The target is a response regulator from Legionella longbeachae, or possibly one domain of it: MSLQFDRKNRNSTEENIVLSKNTSFAELRILIVDDNPDIIDSLSMLLRCWDVKVQAFNNGTSALTALDEFYPHIVLLDMGIPDIDGCNVAEKIRQNLQYASIKLVALTGWNQETDRVKSKASGFNEHLAKPVDISDLCKLLNKLIIE

The starting binder is a nanobody, with both chains numbered sequentially: QVQLVESGGGPVEAGGSLRLSCAASGRTYRNQAFAWFRQAPGKEREFLSVLRWSSGTTSIADSVKGRFTMSRDPAKITVYLQMNGLKPEDTAVYYCAAIFFPPPPGVVEEDFVNDWGQGTQVTVSS

Computed backbone of the complex, before any changes:
Amino acid sequence: MSLQFDRKNRNSTEENIVLSKNTSFAELRILIVDDNPDIIDSLSMLLRCWDVKVQAFNNGTSALTALDEFYPHIVLLDMGIPDIDGCNVAEKIRQNLQYASIKLVALTGWNQETDRVKSKASGFNEHLAKPVDISDLCKLLNKLIIE
Amino acid sequence: QVQLVESGGGPVEAGGSLRLSCAASGRTYRNQAFAWFRQAPGKEREFLSVLRWSSGTTSIADSVKGRFTMSRDPAKITVYLQMNGLKPEDTAVYYCAAIFFPPPPGVVEEDFVNDWGQGTQVTVSS
């Protein structure tokens, strides 16, 4: 009743795990964290048109929980999320060494040079001003996936 | 990660032709565009042509329009630059470029380039 099917199921699971671990930027994964649903919808649709894997969350807690399962290459993180300050989210990500390779991009509003110093100290790699210009986004993403 | 290898450069007499090749390797499947640039001695790098991979459509810089043509071989992930009617001012190092996220239509700024090849020298004698 049982024994032959268990072996086949194991082999299928092992192949899925190997394929998942061998993906590089061939399956680029981007996580979006922004409490504005228009931003989530527009960026998600744009990135998916380019065959990017996208998950989006409207709060920092859900985003942090998703990291282990999704393991994004790039996180686009709104600085003004209401539940957890974007800098605190970045700091939590950087405190966990398994996420050291994640590229963090701050989505910032109207900010001065002091805000860029604060965000870099929190572990952000790059910044994009809102409203997000598609040309600037593409240039930034092309820069980030080299590494 | 993408590696780009240009070939087909070399010396050529004015009025002659060359075909440059750029072979892409690594995880290039998702690149949306490839481009050719050149850099003459003492000058800034100049955009020549871009090919959008999915459609095969191309754009050519005005400076070489009618003489240069870009094409692709989808089976090999290879792009070509056919250069006809070569002139001494075409003497330059020619670079292949890969672009993962697509540029806007028209001339491609270098800031869009994800990866560069090492370049191949073209020398056109009078």

All structures and binding effects described here are computed predictions, not measurements.

Round 1 makes two mutations in the nanobody, Arg30→Leu in CDR1 and Ile99→Phe in CDR3. The old residues only graze the target's Asp51 and Asn142, respectively. Predicted binding is sharply reduced, and no reliable pose emerges. Such light contacts do not explain the loss, so the starting design remains the incumbent, the best so far.

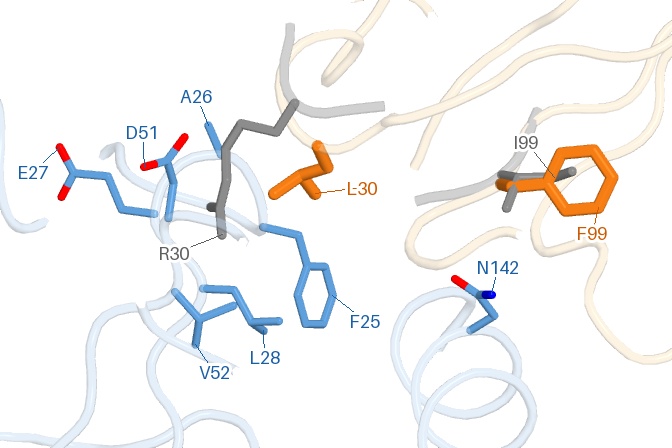
Arg30→Leu and Ile99→Phe are overlaid on the earlier pose near target Asp51 and Asn142, with old side chains gray, new ones orange and target residues blue. The close-ups each come from a single predicted structure, whose polar contacts are dashed; some don't hold up in repeat predictions, and the text doesn't count them.

Round 2 pairs Arg30→Lys with Asn114→Trp in CDR3, where the asparagine lies against target Asn142 and hydrogen-bonds to its backbone. Predicted binding is reduced. The pose shifts, Lys30 has no lasting contact, and Trp114 only brushes the target's Asn142, Ile145 and Glu147. The indole may be too bulky to sit closely against this helix.

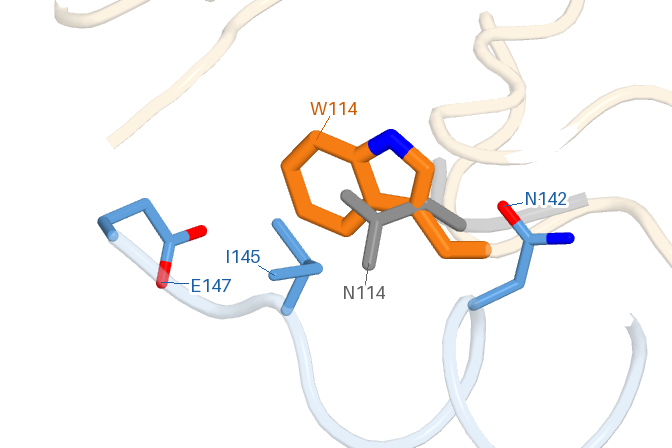
Asn114→Trp is shown in the new pose with target Asn142, Ile145 and Glu147.

Round 3 tries Phe101→Tyr and Glu109→Ile, both in CDR3. Phe101 nestles among the target's Leu28, Trp50, Val52, Cys138, Leu141, Asn142 and Ile145, while Glu109 forms a salt bridge with target Lys139. The pair greatly reduces predicted binding and leaves the pose uncertain. A hydroxyl in a greasy pocket or the lost charge pair could each be responsible.

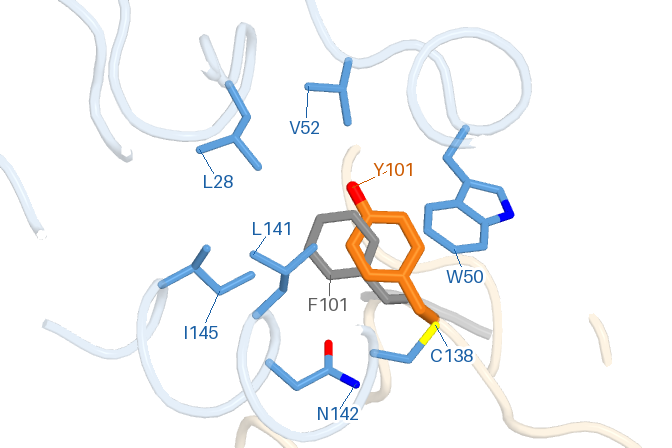
Phe101→Tyr is overlaid on the earlier pose among target Leu28, Trp50, Val52 and Leu141.

Round 4 combines Thr28→Ile, at a CDR1 position with no lasting contact, and Phe100→Ile, which replaces a CDR3 ring resting on target Ile145. Predicted binding is improved, and this variant becomes the incumbent. In a shifted pose, Ile28 leans on the target's Thr23 and Phe25, and the backbones of binder residues 26, 28 and 30 hydrogen-bond to the target backbone at Ser24 and Ala26. Ile100 keeps the Ile145 contact and adds a backbone hydrogen bond to target Asn142, though Phe101 leaves target Trp50 and Val52. The newly engaged CDR1 probably helps, but the mutations' shares cannot be separated.

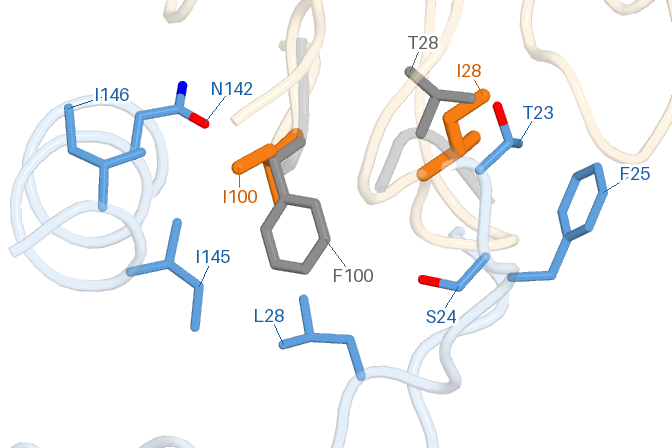
Thr28→Ile and Phe100→Ile are shown in the new pose with target Thr23, Phe25, Asn142 and Ile145.

Round 5 makes Ile100→Leu, at that Ile145 contact, and Pro102→Lys, where the proline now skims the target's Trp50 and Cys138. Predicted binding is strongly reduced, with no dependable pose. Trading a rigid proline for a flexible, charged residue beside the pocket seems the likelier cause.

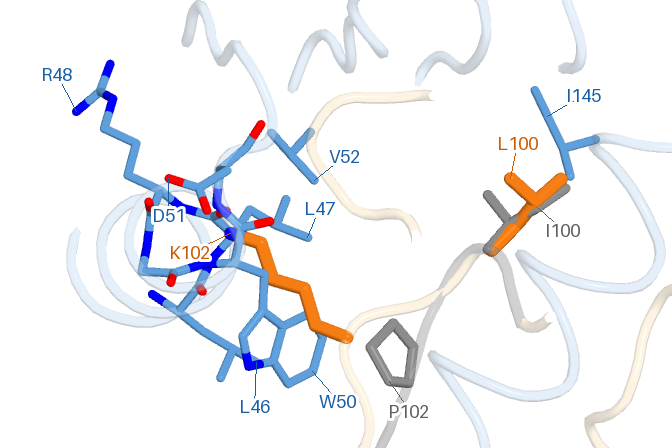
Ile100→Leu and Pro102→Lys are overlaid on the earlier pose near target Trp50 and Ile145.

Round 6 tests Asn114→Asp alone. The asparagine touches the target's Asn142 and Ile146 and still bonds to the Asn142 backbone. This small change greatly reduces predicted binding, and no convincing pose is found. Aspartate probably suffers because it places a charge against a partly nonpolar surface and cannot donate a hydrogen bond to a backbone carbonyl.

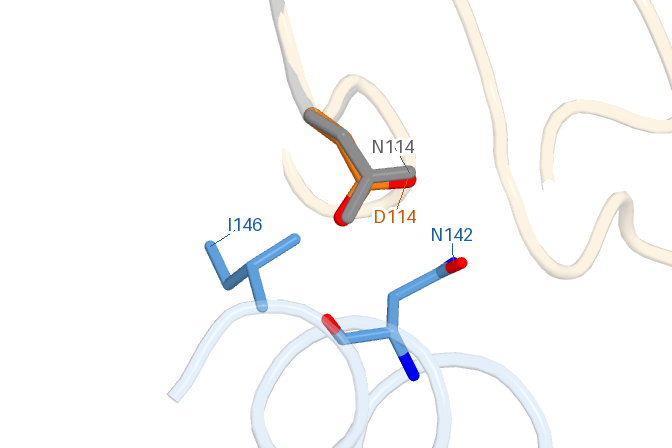
Asn114→Asp is overlaid on the earlier pose beside target Asn142 and Ile146.

Round 7 brings Tyr29→Gly in CDR1 and Ser54→Arg in CDR2. The tyrosine covers the target's Ala26, Leu28 and Ile145, and the serine hydrogen-bonds to target Asp51. The result is reduced predicted binding. Gly29 merely grazes target Phe25, and Arg54 finds no steady partner. As the pose shifts, Arg30 gains a salt bridge to Asp51, but CDR1 loses its backbone bonds to target Ser24. Removing the ring may have loosened that loop.

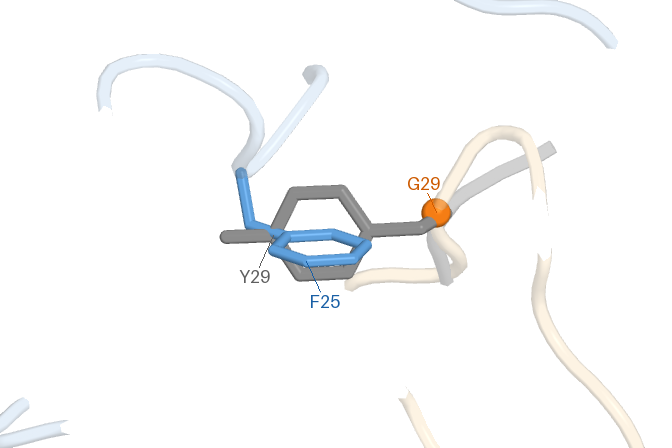
Tyr29→Gly is shown in the new pose beside target Phe25.

Round 8 isolates Phe101→Tyr, with the phenylalanine's pocket now including the target's Ile30 and Ile74. Predicted binding is sharply reduced, and the pose is unreliable. The added hydroxyl is enough to do this, presumably because the pocket offers it little room or no partner to replace water.

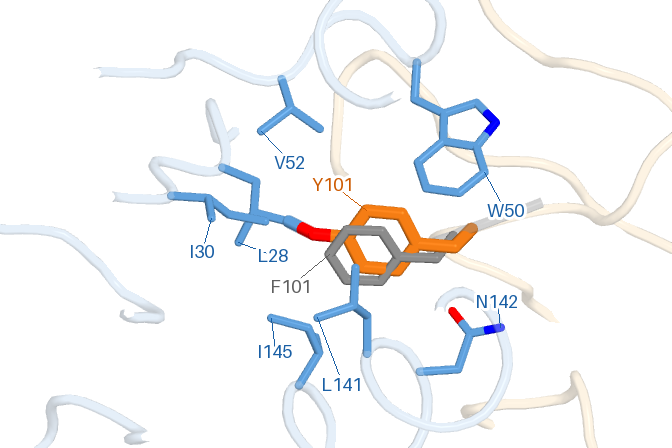
Phe101→Tyr is shown among target Leu28, Ile30, Leu141 and Ile145.

Round 9 makes Pro103→Val in CDR3, where the proline has only a glancing contact with target Cys138. Again predicted binding is heavily reduced, without a trustworthy pose. The contact explains little, but proline restricts the backbone and may hold the loop in the shape that presents Phe101.

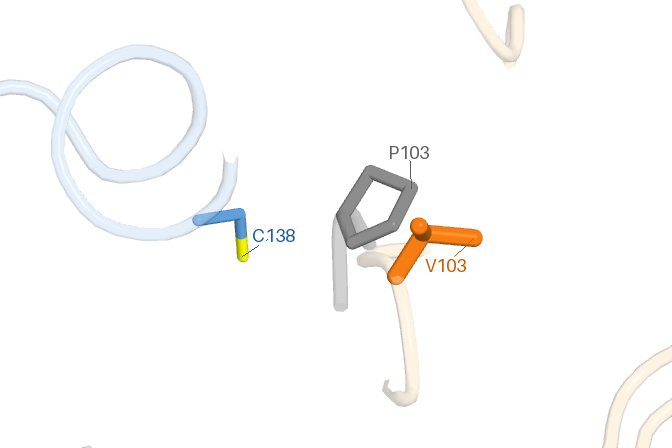
Pro103→Val is shown beside target Cys138.

Round 10 joins Pro103→Ile with Trp53→Ser, which replaces a CDR2 indole lying on target Phe25. Together they greatly reduce predicted binding and give no clear pose. This fits a structural role for Pro103, although the lost aromatic contact may also count.

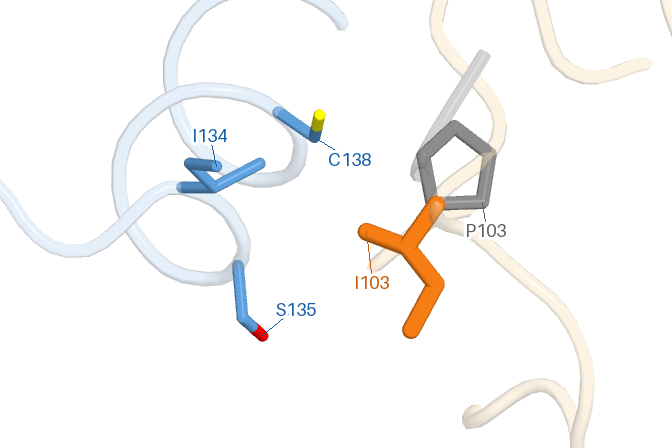
Pro103→Ile is shown near target Ile134, Ser135 and Cys138.

Round 11 repeats Pro103→Val alongside Gly26→Leu in CDR1, where the glycine's backbone bonds to that of target Ser24. Predicted binding is far reduced, and the pose is unresolved. Since Val103 does this alone, little can be learned about Leu26.

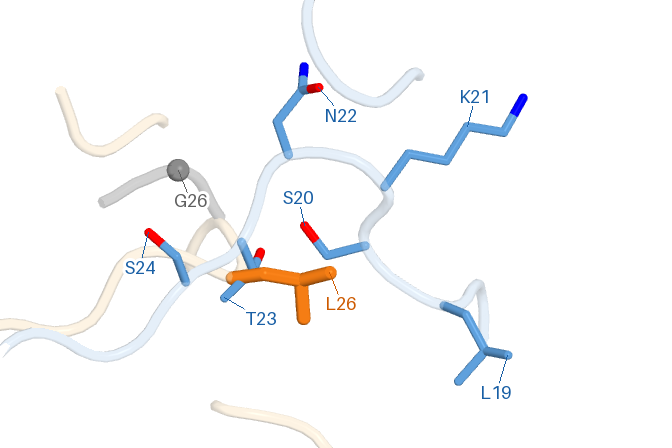
Gly26→Leu is overlaid on the earlier pose along target Leu19 to Ser24.

Round 12 tries Phe101→Leu in the pocket and Arg27→Asn in CDR1, where the arginine brushes the target's Ser24, Ala26 and His73. Predicted binding is essentially unchanged, so the incumbent stays. Asn27 hydrogen-bonds to Ser24, while Leu101 contacts the target's Leu28, Trp50 and Leu141 and keeps the backbone bond to Asn142. The pocket seems to accept a smaller nonpolar group, though Asn27 could be masking a cost.

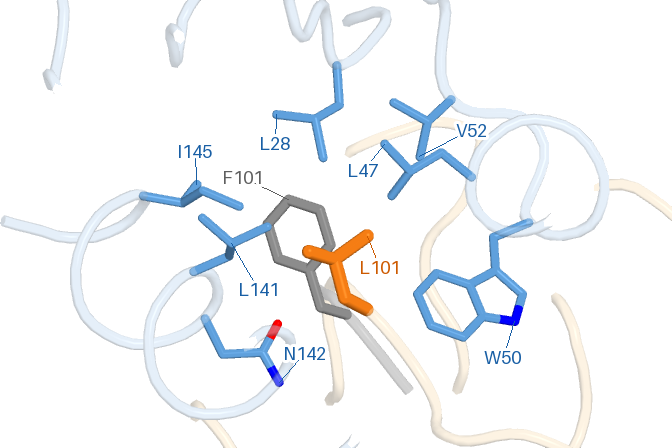
Phe101→Leu is shown among target Leu28, Trp50, Leu141 and Asn142.

Round 13 changes the same lightly engaged arginine with Arg27→Leu, and adds Asn114→Val against the target's Asn142 and Ile146. This pair improves predicted binding and is carried forward. Leu27 only skims the target, and Val114 keeps both packing contacts without the hydrogen bond. Phe101 regains target Trp50, and Gly26 adds a backbone bond to target Asn22. A compact, uncharged residue may be what position 114 needs, which would fit the tryptophan and aspartate results, but Leu27 could share the credit.

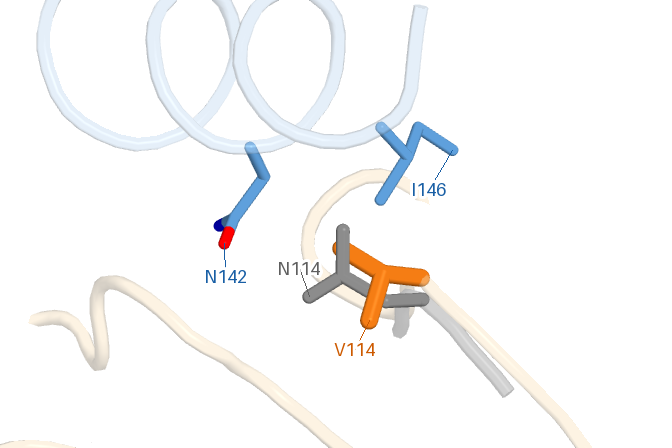
Asn114→Val is shown against target Asn142 and Ile146.

Round 14 makes only Asn31→Pro in CDR1, where the asparagine rests against the target's Leu28, Asp51 and Val52. Predicted binding is improved, giving a new incumbent. The pose shifts so that Pro31 lies on target Phe25, Gln32 meets target Trp50 and bonds to its backbone, and Phe101 recovers target Val52. Gly26 gives up its backbone bonds, and Ile28 leaves target Thr23. Proline may stiffen CDR1 in a shape that fits the pocket's rim better.

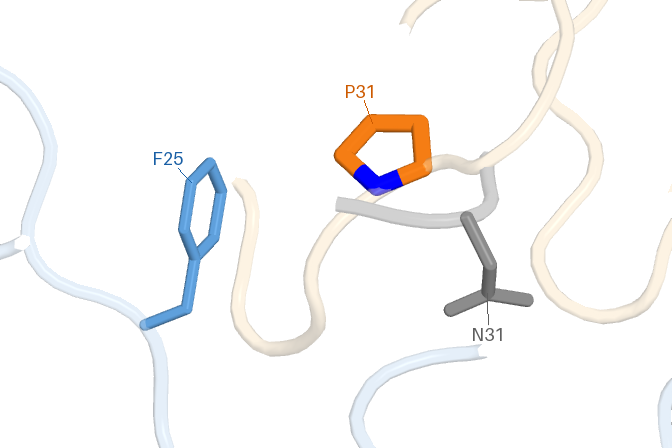
Asn31→Pro is shown in the new pose beside target Phe25.

Round 15 couples Phe101→Tyr in the pocket with Tyr29→Arg, at the ring covering the target's Ala26, Leu28 and Ile145. Predicted binding is sharply reduced, and no pose is credible. The hydroxyl could account for this, though a charge on that nonpolar patch is unlikely to help.

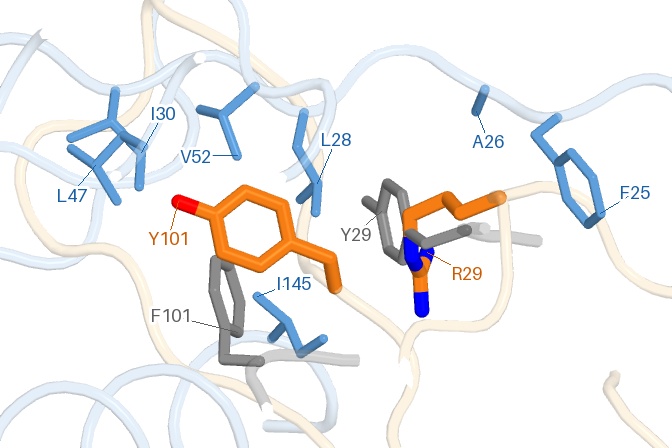
Phe101→Tyr and Tyr29→Arg are overlaid on the earlier pose near target Ala26, Leu28, Ile30 and Ile145.

Round 16 combines Phe101→Tyr with Pro104→Leu, replacing a CDR3 proline that touches target Ser135. Once more, predicted binding is greatly reduced. Tyr101 occupies the pocket in a shifted pose but misses the target's Ile30 and Cys138. Leu104 has no lasting contact, and Glu109 stops packing against target Lys139. The tyrosine may be unable to seat as deeply, and the loop may be looser without its proline.

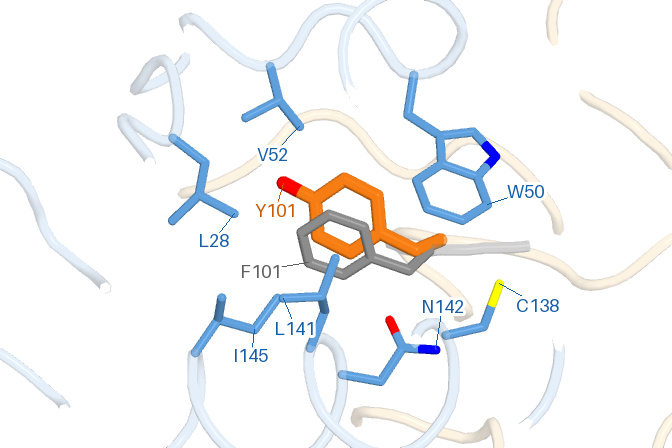
Phe101→Tyr is shown among target Leu28, Trp50, Cys138 and Ile145.

Round 17 makes Pro102→Leu and Phe112→Asn in CDR3. The proline sits on target Trp50, while the phenylalanine spans the target's Ser135, Cys138 and Lys139 and makes a backbone hydrogen bond to Asn142. Predicted binding is strongly reduced, with no reliable pose. Losing loop rigidity, the broad nonpolar contact, or both could explain it.

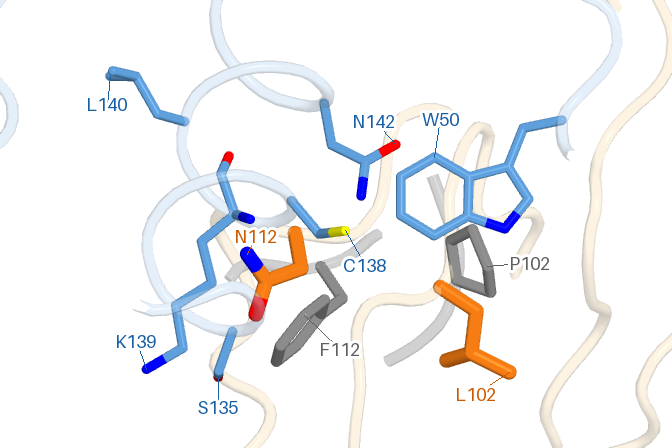
Pro102→Leu and Phe112→Asn are overlaid on the earlier pose near target Trp50, Ser135, Cys138 and Lys139.

The best design overall comes from round 14 and carries Arg27→Leu, Thr28→Ile, Asn31→Pro, Phe100→Ile and Asn114→Val. Its modelled interface is confident, and its predicted binding is greatly improved over the start.

Its sequence is: QVQLVESGGGPVEAGGSLRLSCAASGLIYRPQAFAWFRQAPGKEREFLSVLRWSSGTTSIADSVKGRFTMSRDPAKITVYLQMNGLKPEDTAVYYCAAIIFPPPPGVVEEDFVVDWGQGTQVTVSS

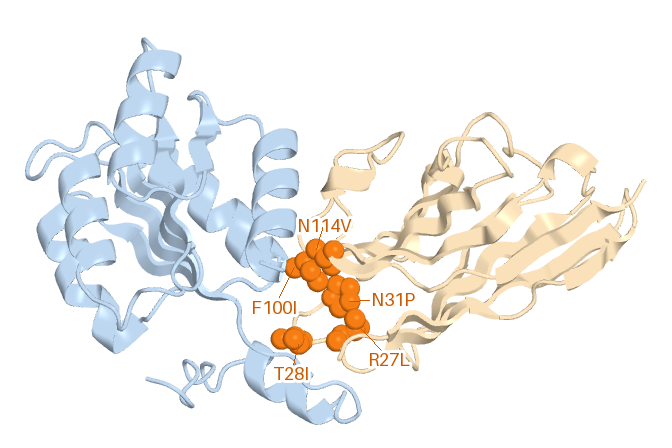
The final complex shows the target in pale blue, the binder in pale orange and the mutated side chains as orange spheres.

The predictions favor a binder that fills the pocket lined by the target's Leu28, Ile30, Trp50, Val52, Cys138, Leu141 and Ile145 with a nonpolar side chain at position 101, phenylalanine or perhaps leucine. Along the target helix bearing Asn142, they favor keeping Ile100, Phe112, a compact neutral residue such as Val114, and the salt bridge from Glu109 to target Lys139. In CDR1, the favored arrangement has Leu27 and Pro31 on target Phe25, the Ile28 backbone bonded to target Ala26, Tyr29 over target Leu28 and Ile145, Arg30 paired with target Asp51, and Gln32 on target Trp50. Many of these preferences rest on paired mutations or modelled contacts alone. The clearest things to avoid are tyrosine at 101, aspartate at 114 and replacing Pro103, with weaker evidence against disturbing the prolines on either side.